Interviewer: The target is a DUF4398 domain-containing protein from Pseudomonas: MNIQRITSRARFSVGTLVIAAALSACAGAPIPDQQVSLSKDVVNRAVSAEAPQYAPLEMQAAQDKMFLIERALGEKNYPQARLLAEQIEVDANLAERKARTLK

The starting nanobody, numbered sequentially along its chain, is: QVQLQESGGGLVQAGGSLRLSCAASGTILSIRWTGWYRQAPGKEREFVATIGSAGFAFYADSVKGRFTISRDNAKNTVYLQMNSLKPEDTAVYYCAVPVGGPRGGQYWGQGTQVTVSS

The predicted pose of the binder on its target:
Amino acid sequence: MNIQRITSRARFSVGTLVIAAALSACAGAPIPDQQVSLSKDVVNRAVSAEAPQYAPLEMQAAQDKMFLIERALGEKNYPQARLLAEQIEVDANLAERKARTLK
Amino acid sequence: QVQLQESGGGLVQAGGSLRLSCAASGTILSIRWTGWYRQAPGKEREFVATIGSAGFAFYADSVKGRFTISRDNAKNTVYLQMNSLKPEDTAVYYCAVPVGGPRGGQYWGQGTQVTVSS
Repeated sequence: MNIQRITSRARFSVGTLVIAAALSACAGAPIPDQQVSLSKDVVNRAVSAEAPQYAPLEMQAAQDKMFLIERALGEKNYPQARLLAEQIEVDANLAERKARTLK
Repeated sequence: QVQLQESGGGLVQAGGSLRLSCAASGTILSIRWTGWYRQAPGKEREFVATIGSAGFAFYADSVKGRFTISRDNAKNTVYLQMNSLKPEDTAVYYCAVPVGGPRGGQYWGQGTQVTVSS
């Protein structure tokens, strides 16, 4: 049995896939659609917990950042949009916790 | 130090439309959120919609796609446009503004009756 045939085909195919994968990893910053969608979901959950009533300042901070995300996306500043989405999640989660505690 | 006055309620047939208004006066620069709530006979008050001072609107699932909340800063008025009305929308509608304190209190209007006949 010739081991060289098996190793040659497998190594060549694996080598080609690795090169293609490495080139794909050098692509620029992706559009943060999953993080932005999650941030909207967290805000909606906070509203369902009545956070505008019980944590109006935290909810205002989240709302102001929702406006800034739309600007960042329009400018194609995807790292900033991702950062803002993460900050919205913090504000809205805090607002929800406060609302559930005070209610 | 915020006074709220609702208007625009009435009797309407199912499938019809009404527009409610919530006029605010007093310390209006402190208003961050204005919400609409409703209370049907024999039921607890429930959230309908709210709008923030930056203009983002949020809705209860039962009214999404049928109701639209909006605001006119020049008139210090928040509106609730109610389309495709159903008999289960029958209630007294209240607007409210959070006081902003740790107790979660709100300033409330007197309410306006909405009645949707089948």

Designer: Every structure and outcome here is computed, and none rests on a binding measurement.

Interviewer: What happens with serine 53 to histidine in the binder's CDR2?

Designer: Ser53 hydrogen-bonds to target Gln60. The variant ranks about the same, so the baseline stays. Histidine only grazes target Gln60 and Gln63, but binder Arg32 gains a bond to Gln60, perhaps compensating.

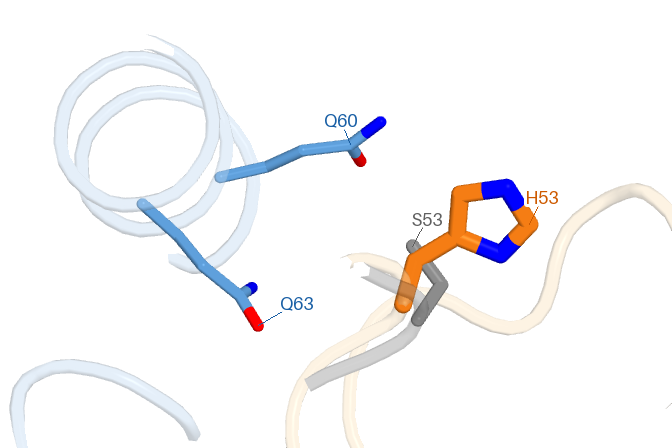
Serine 53 to histidine near target Gln60 and Gln63, with the old side chain gray, the new one orange and target residues blue. These views use one predicted model apiece and draw its polar contacts as dashes; some don't hold up in repeat predictions, and the text doesn't count them.

Interviewer: How about tryptophan 33 to methionine, glycine 55 to serine, phenylalanine 58 to leucine and proline 98 to alanine?

Designer: Trp33, in CDR1, lies against target Pro52, Pro56, Met59 and Gln63. Gly55's backbone bonds to Gln63, Phe58 covers target Val43, Val47 and Met66, and Pro98 meets target Gln53. The calculation strongly disfavors the variant and finds no reliable pose. Shrinking several packing residues probably strips away too much nonpolar surface.

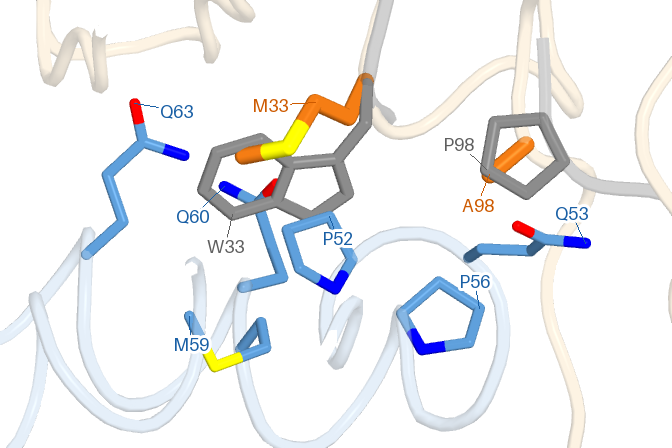
Tryptophan 33 to methionine and proline 98 to alanine, overlaid on the baseline pose near target Pro52, Gln53, Pro56 and Met59.

Interviewer: And proline 102 to isoleucine, in CDR3?

Designer: Pro102 just brushes target Leu102. The variant ranks better and becomes the baseline. Isoleucine makes no lasting target contact, so the contacts don't explain the gain.

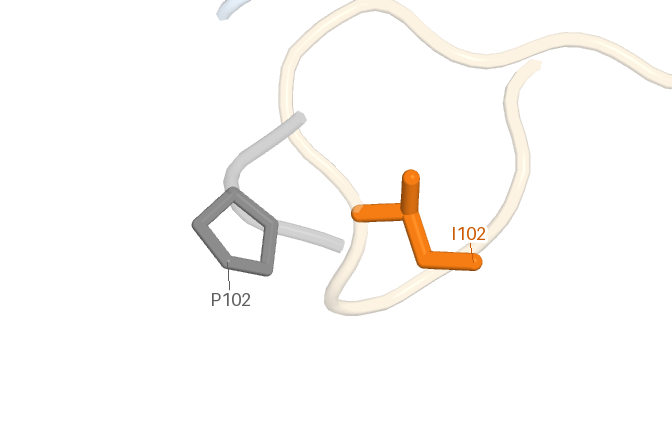
Proline 102 to isoleucine, with the old binder overlaid on the new pose and no target residue close enough to draw.

Interviewer: What does serine 53 to histidine do on this baseline?

Designer: Ser53 still bonds to target Gln60. This time the mutation is predicted to diminish binding and is dropped. Histidine rests on Gln60 and bonds to target Asp64, and binder Ile31's backbone bonds to Gln60, but binder Arg32 leaves target Leu57. New hydrogen bonds evidently don't guarantee a gain.

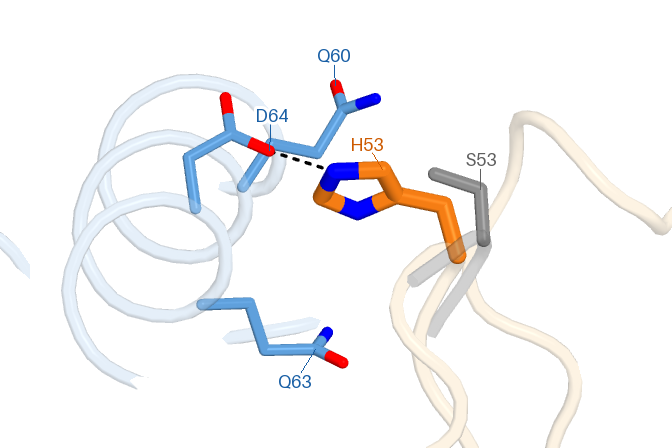
Serine 53 to histidine beside target Gln60, Gln63 and Asp64.

Interviewer: Take arginine 32 to threonine, glycine 52 to leucine, phenylalanine 56 to threonine and phenylalanine 58 to asparagine.

Designer: Arg32 leans on target Leu57 and Gln60, and Gly52 skims target Gln63. Phe56 spreads over the target's Gln63, Met66, Phe67 and Glu70, and Phe58 over its Val43 and Val47. The modelled interface deteriorates sharply, leaving no trustworthy pose. Small polar groups are probably poor substitutes for rings on this largely hydrophobic helical surface.

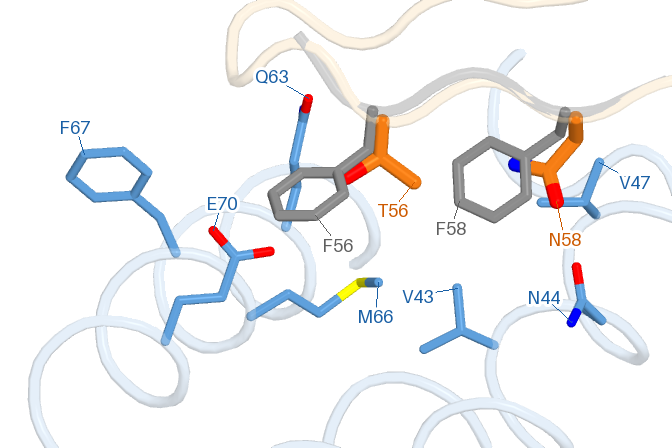
Phenylalanine 58 to asparagine and phenylalanine 56 to threonine, overlaid on the baseline pose near target Val43, Val47, Met66 and Phe67.

Interviewer: What about glycine 104 to tryptophan alone?

Designer: Gly104 bonds through its backbone to target Gln53. The variant ranks far worse and cannot be placed with confidence. The loop may need glycine's small size or backbone freedom to approach so closely.

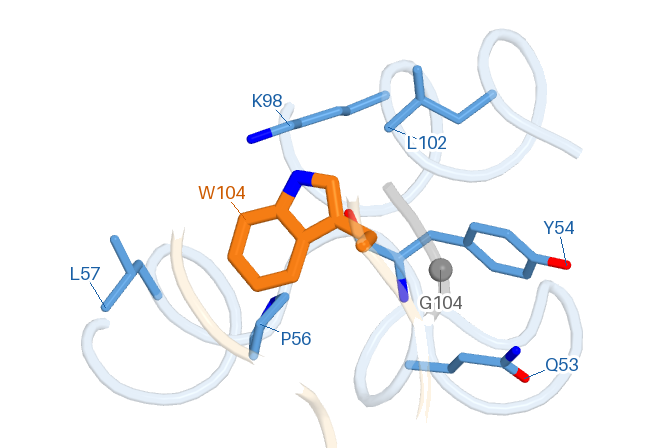
Glycine 104 to tryptophan, overlaid on the baseline pose near target Gln53, Tyr54, Pro56 and Leu57.

Interviewer: Consider isoleucine 31 to threonine, serine 53 to histidine, alanine 54 to histidine and phenylalanine 58 to tyrosine.

Designer: Ile31 has no stable contact, Ser53 bonds to target Gln60, Ala54 touches and backbone-bonds to target Gln63, and Phe58 covers the two target valines. The calculation favors this variant, and all four mutations carry forward.

Thr31's backbone bonds to Gln60. Both histidines bond to target Asp64, His54 also reaches target Phe67, and Tyr58 adds target Asn44. Binder Trp33 shifts from target Pro56 toward Val47 and the Met59 backbone. Histidine can donate a hydrogen bond to a carboxylate while its ring packs, which may suit this patch, though no single mutation can take the credit.

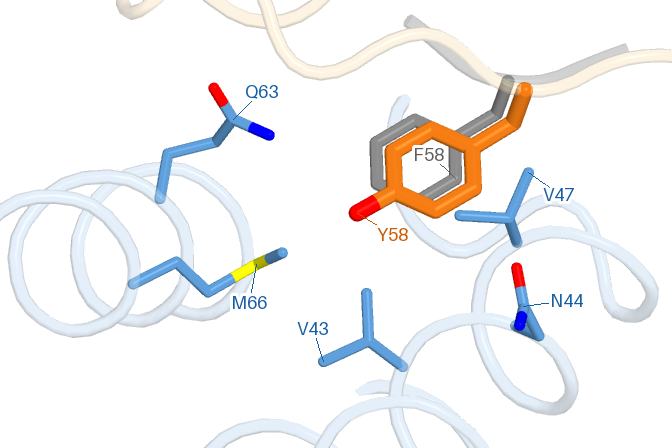
Phenylalanine 58 to tyrosine beside target Val43, Asn44 and Val47.

Interviewer: How do arginine 32 to tyrosine, phenylalanine 56 to leucine, tyrosine 58 to arginine and glycine 104 to proline fare?

Designer: Arg32 now hardly meets target Gln60, Phe56 and Tyr58 cover their helical patches, and Gly104 holds target Gln53. This is expected to be a much weaker binder, with no dependable pose. A charge against the valines could be costly, as could proline's rigid backbone.

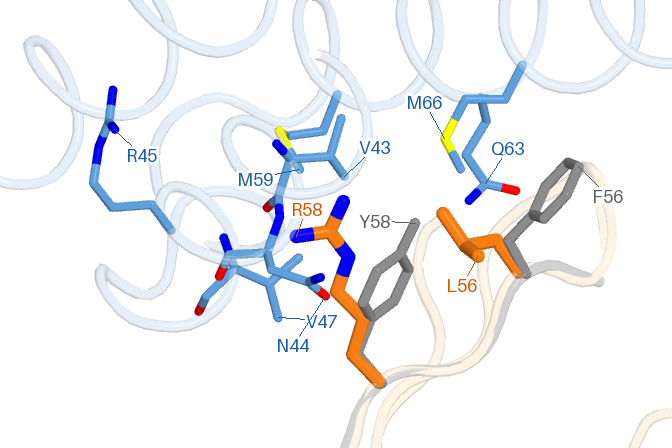
Phenylalanine 56 to leucine and tyrosine 58 to arginine, overlaid on the baseline pose near target Val43, Val47 and Met66.

Interviewer: And glycine 52 to arginine, phenylalanine 56 to methionine, glycine 100 to aspartate and glycine 104 to phenylalanine?

Designer: Gly52 and Gly100 lightly touch target Gln63 and Pro56, respectively. Phe56 sits over target Met66 and Phe67, and Gly104 bonds to target Gln53. The variant is heavily disfavored, and its placement is uncertain. Crowding at 52 or 104 is plausible, as is the loss of the ring at 56.

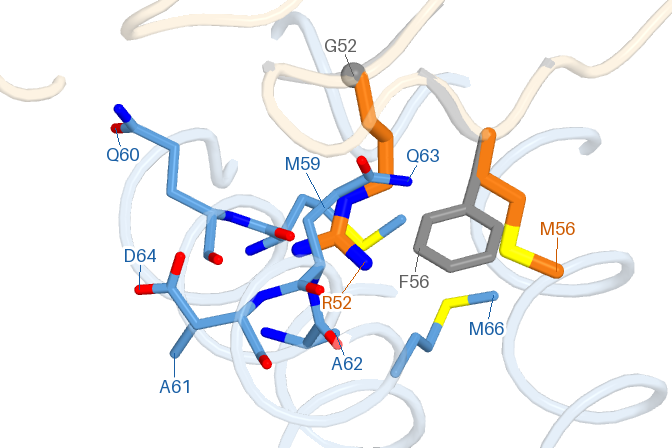
Phenylalanine 56 to methionine and glycine 52 to arginine, overlaid on the baseline pose near target Met59, Gln63 and Met66.

Interviewer: What of arginine 32 to tyrosine, tryptophan 33 to histidine, glycine 52 to tyrosine and glutamine 106 to leucine?

Designer: Arg32 and Gly52 make only glancing contacts. Trp33 spans the target's Val47, Pro52, Met59, Gln60 and Gln63, while Gln106 bonds to target Gln53. Predicted binding diminishes greatly, and no convincing pose emerges. Histidine offers less surface than tryptophan, and leucine's side chain cannot hydrogen-bond, so both may contribute.

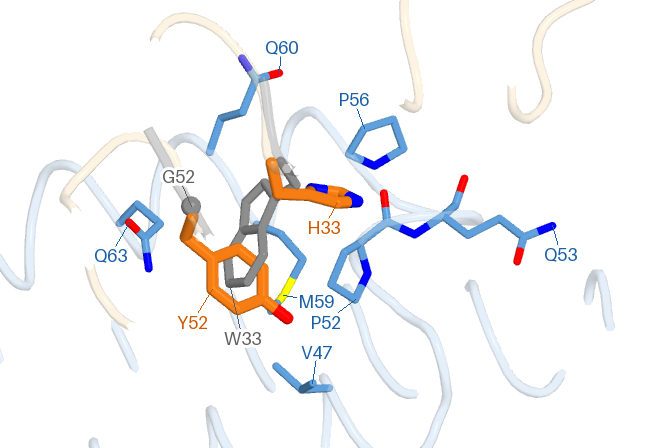
Tryptophan 33 to histidine and glycine 52 to tyrosine, overlaid on the baseline pose near target Pro52, Met59 and Gln63.

Interviewer: Suppose we take threonine 31 to serine, histidine 53 to serine, histidine 54 to glycine and tyrosine 58 to phenylalanine.

Designer: Thr31 bonds to target Gln60, the histidines to target Asp64, and Tyr58 lies on target Val43, Asn44 and Val47. The result ranks far worse. Ser31 loses contact, Ser53 backbone-bonds to target Gln63, and Gly54 only grazes the helix. Phe58 keeps its packing and adds target Met66, so the lost Asp64 bonds and histidine packing are likelier causes.

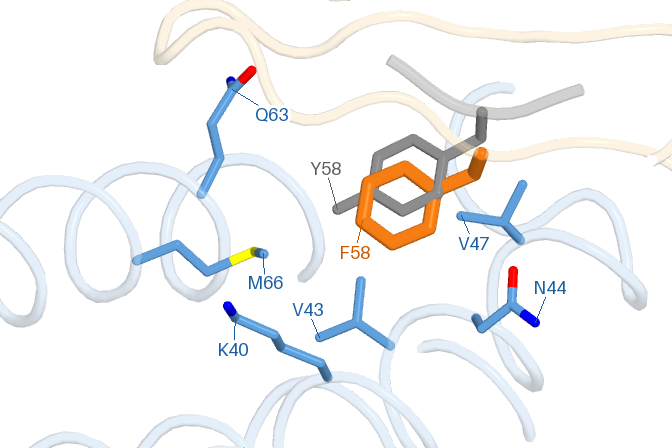
Tyrosine 58 to phenylalanine near target Val43, Asn44, Val47 and Met66.

Interviewer: How about histidine 54 to glycine, phenylalanine 56 to methionine, tyrosine 58 to phenylalanine and glutamine 106 to asparagine?

Designer: His54 and Phe56 share target Gln63 and Phe67, Tyr58 covers the valines, and Gln106 holds target Gln53. The calculation disfavors this by a wide margin, without settling on a pose. Removing both rings from Phe67 may matter, and the shorter asparagine may not reach Gln53.

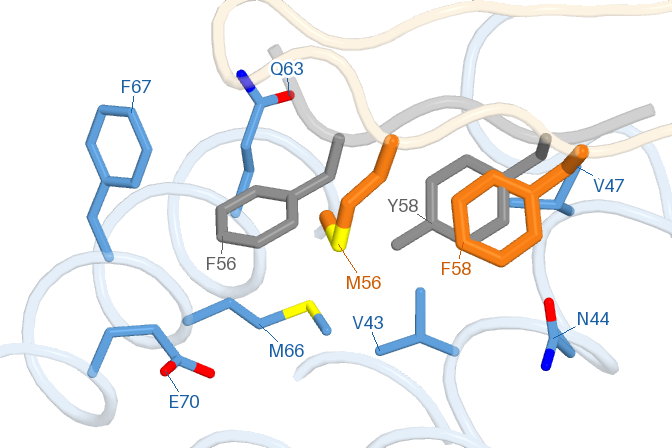
Tyrosine 58 to phenylalanine and phenylalanine 56 to methionine near target Val43, Val47, Met66 and Phe67.

Interviewer: Now tryptophan 33 to phenylalanine, histidine 54 to asparagine, tyrosine 58 to isoleucine and proline 98 to tyrosine?

Designer: Trp33 packs around target Met59, His54 bonds to target Asp64, Tyr58 covers the valines, and Pro98 rests on target Gln53 and Pro56. The modelled interface deteriorates badly, and the binder shifts. Phe33 retains only target Gln60 and Gln63, and Asn54 only target Phe67. Ile58 moves to Gln63, Tyr98 moves to target Leu57, and binder Gly104 loses Gln53. The new shapes apparently don't fit the earlier arrangement.

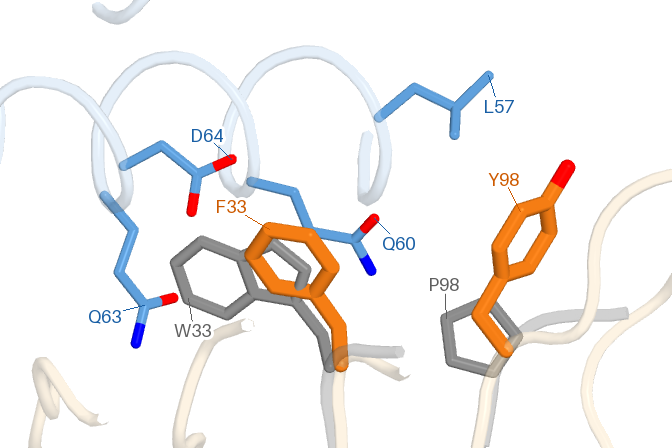
Tryptophan 33 to phenylalanine and proline 98 to tyrosine near target Leu57, Gln60 and Gln63, with the old binder overlaid on the new pose.

Interviewer: And threonine 31 to glutamine, glycine 55 to serine, proline 98 to arginine and arginine 103 to tyrosine?

Designer: Thr31 bonds to target Gln60 and Pro98 meets target Gln53 and Pro56. Gly55 brushes target Gln63, and Arg103 target Tyr54 and Leu102. A much weaker binder is expected, with no credible pose. Long, charged arginine may be ill suited to proline's compact site.

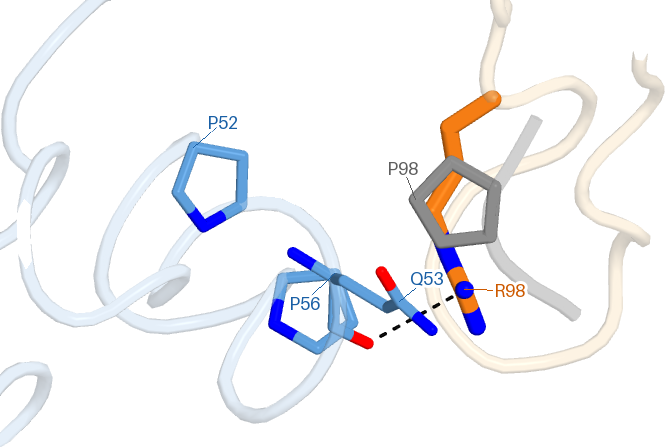
Proline 98 to arginine beside target Pro52, Gln53 and Pro56.

Interviewer: What about tryptophan 33 to phenylalanine, phenylalanine 56 to leucine, tyrosine 58 to proline and proline 98 to phenylalanine?

Designer: All four pack against the target, around its Met59, Phe67, Val47 and Pro56, respectively. The variant ranks far worse, and the pose moves. Phe33 and Leu56 slide toward target Val43, Pro58 sits on target Asn44 and Val47, and Phe98 on target Pro52 and Gln53. Binder His53 loses target Asp64. Hydrophobicity alone seems insufficient without matching shape.

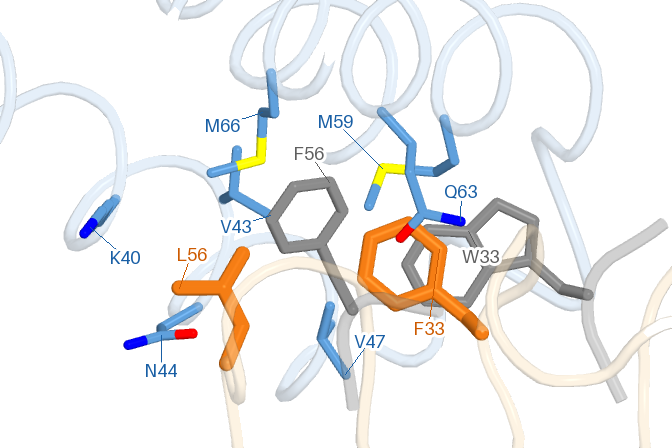
Tryptophan 33 to phenylalanine and phenylalanine 56 to leucine near target Lys40, Val43, Met59 and Met66.

Interviewer: Take isoleucine 28 to threonine, glycine 100 to tyrosine, arginine 103 to glycine and glycine 105 to lysine.

Designer: Ile28 and Gly105 have no lasting contacts. Gly100 skims target Pro56, and Arg103 target Tyr54 and Leu102. The set is predicted to boost binding and becomes the baseline.

Tyr100 packs against target Pro56, Leu57 and Gln60 and bonds to Gln60. Binder Trp33 regains Pro56 while giving up target Val47, which framework Phe47 picks up. Thr28 and Lys105 stay clear, and Gly103 makes only light contact. Tyrosine's ring and hydroxyl plausibly suit this mixed nonpolar and polar surface, but its effect isn't isolated.

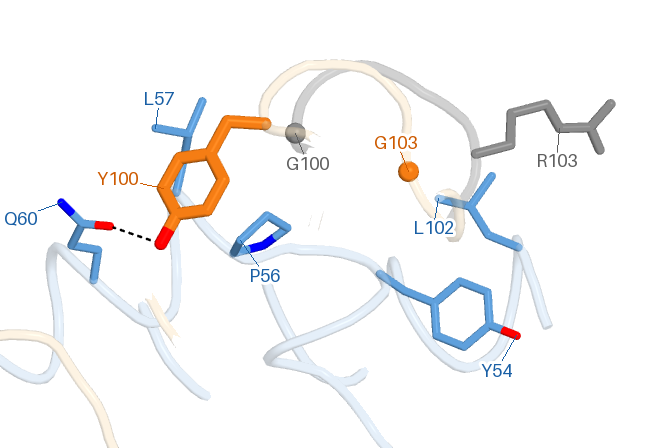
Glycine 100 to tyrosine and arginine 103 to glycine near target Tyr54, Pro56, Leu57, Gln60 and Leu102.

Interviewer: And threonine 31 to asparagine, arginine 32 to lysine, tyrosine 58 to phenylalanine and glycine 103 to arginine?

Designer: Thr31 bonds to target Gln60, which Arg32 brushes. Tyr58 covers the valines, and Gly103 grazes target Gln53, Tyr54 and Leu102. The ranking is essentially unchanged, so the baseline stays. Asn31 keeps the backbone bond, Lys32 makes no stable contact, and Phe58 adds target Met66. Arg103 forms a salt bridge with target Glu58 but approaches positively charged target Lys98, and binder Gly104 loses its bond to the target Gln53 backbone. These effects may cancel.

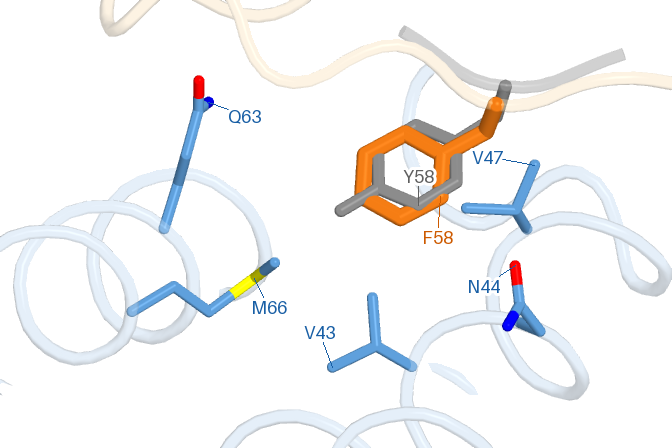
Tyrosine 58 to phenylalanine beside target Val43, Val47 and Met66.

Interviewer: Which design is best overall?

Designer: The baseline carrying Thr28, Thr31, His53, His54, Tyr58, Tyr100, Ile102, Gly103 and Lys105. It ranks far better than the start, with a confidently predicted interface: QVQLQESGGGLVQAGGSLRLSCAASGTTLSTRWTGWYRQAPGKEREFVATIGHHGFAYYADSVKGRFTISRDNAKNTVYLQMNSLKPEDTAVYYCAVPVYGIGGKQYWGQGTQVTVSS

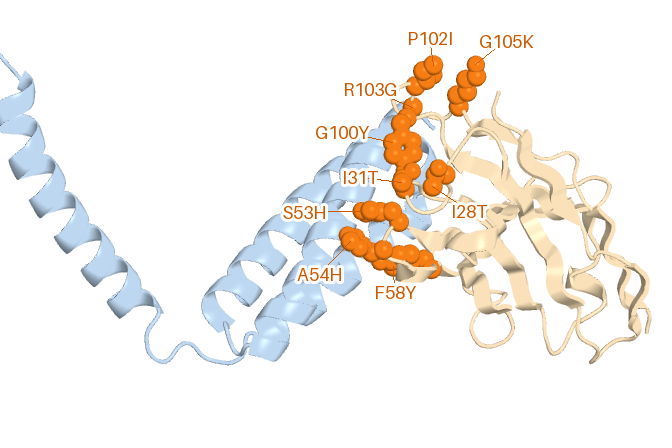
The final complex, with the target pale blue, the binder pale orange and side chains that differ from the start as orange spheres.

Interviewer: What does this target want from a binder?

Designer: The predictions favor aromatic rings across its helices: Trp33 on target Pro52, Pro56 and Met59, Phe56 on target Met66 and Phe67, and tyrosine or phenylalanine at 58 on target Val43 and Val47. They also favor combinations with Tyr100 reaching target Leu57 and Gln60, and with His53 and His54 bonding to target Asp64, although His53 alone brings no gain. Binder Pro98, Gly104 and Gln106 hold target Gln53, while backbone bonds from binder 31 and CDR2 engage target Gln60 and Gln63.

The calculations argue against shrinking the aromatic anchors, replacing Pro98, or adding bulk at binder Gly52 or Gly104. Of these warnings, only the one at 104 rests on an isolated mutation.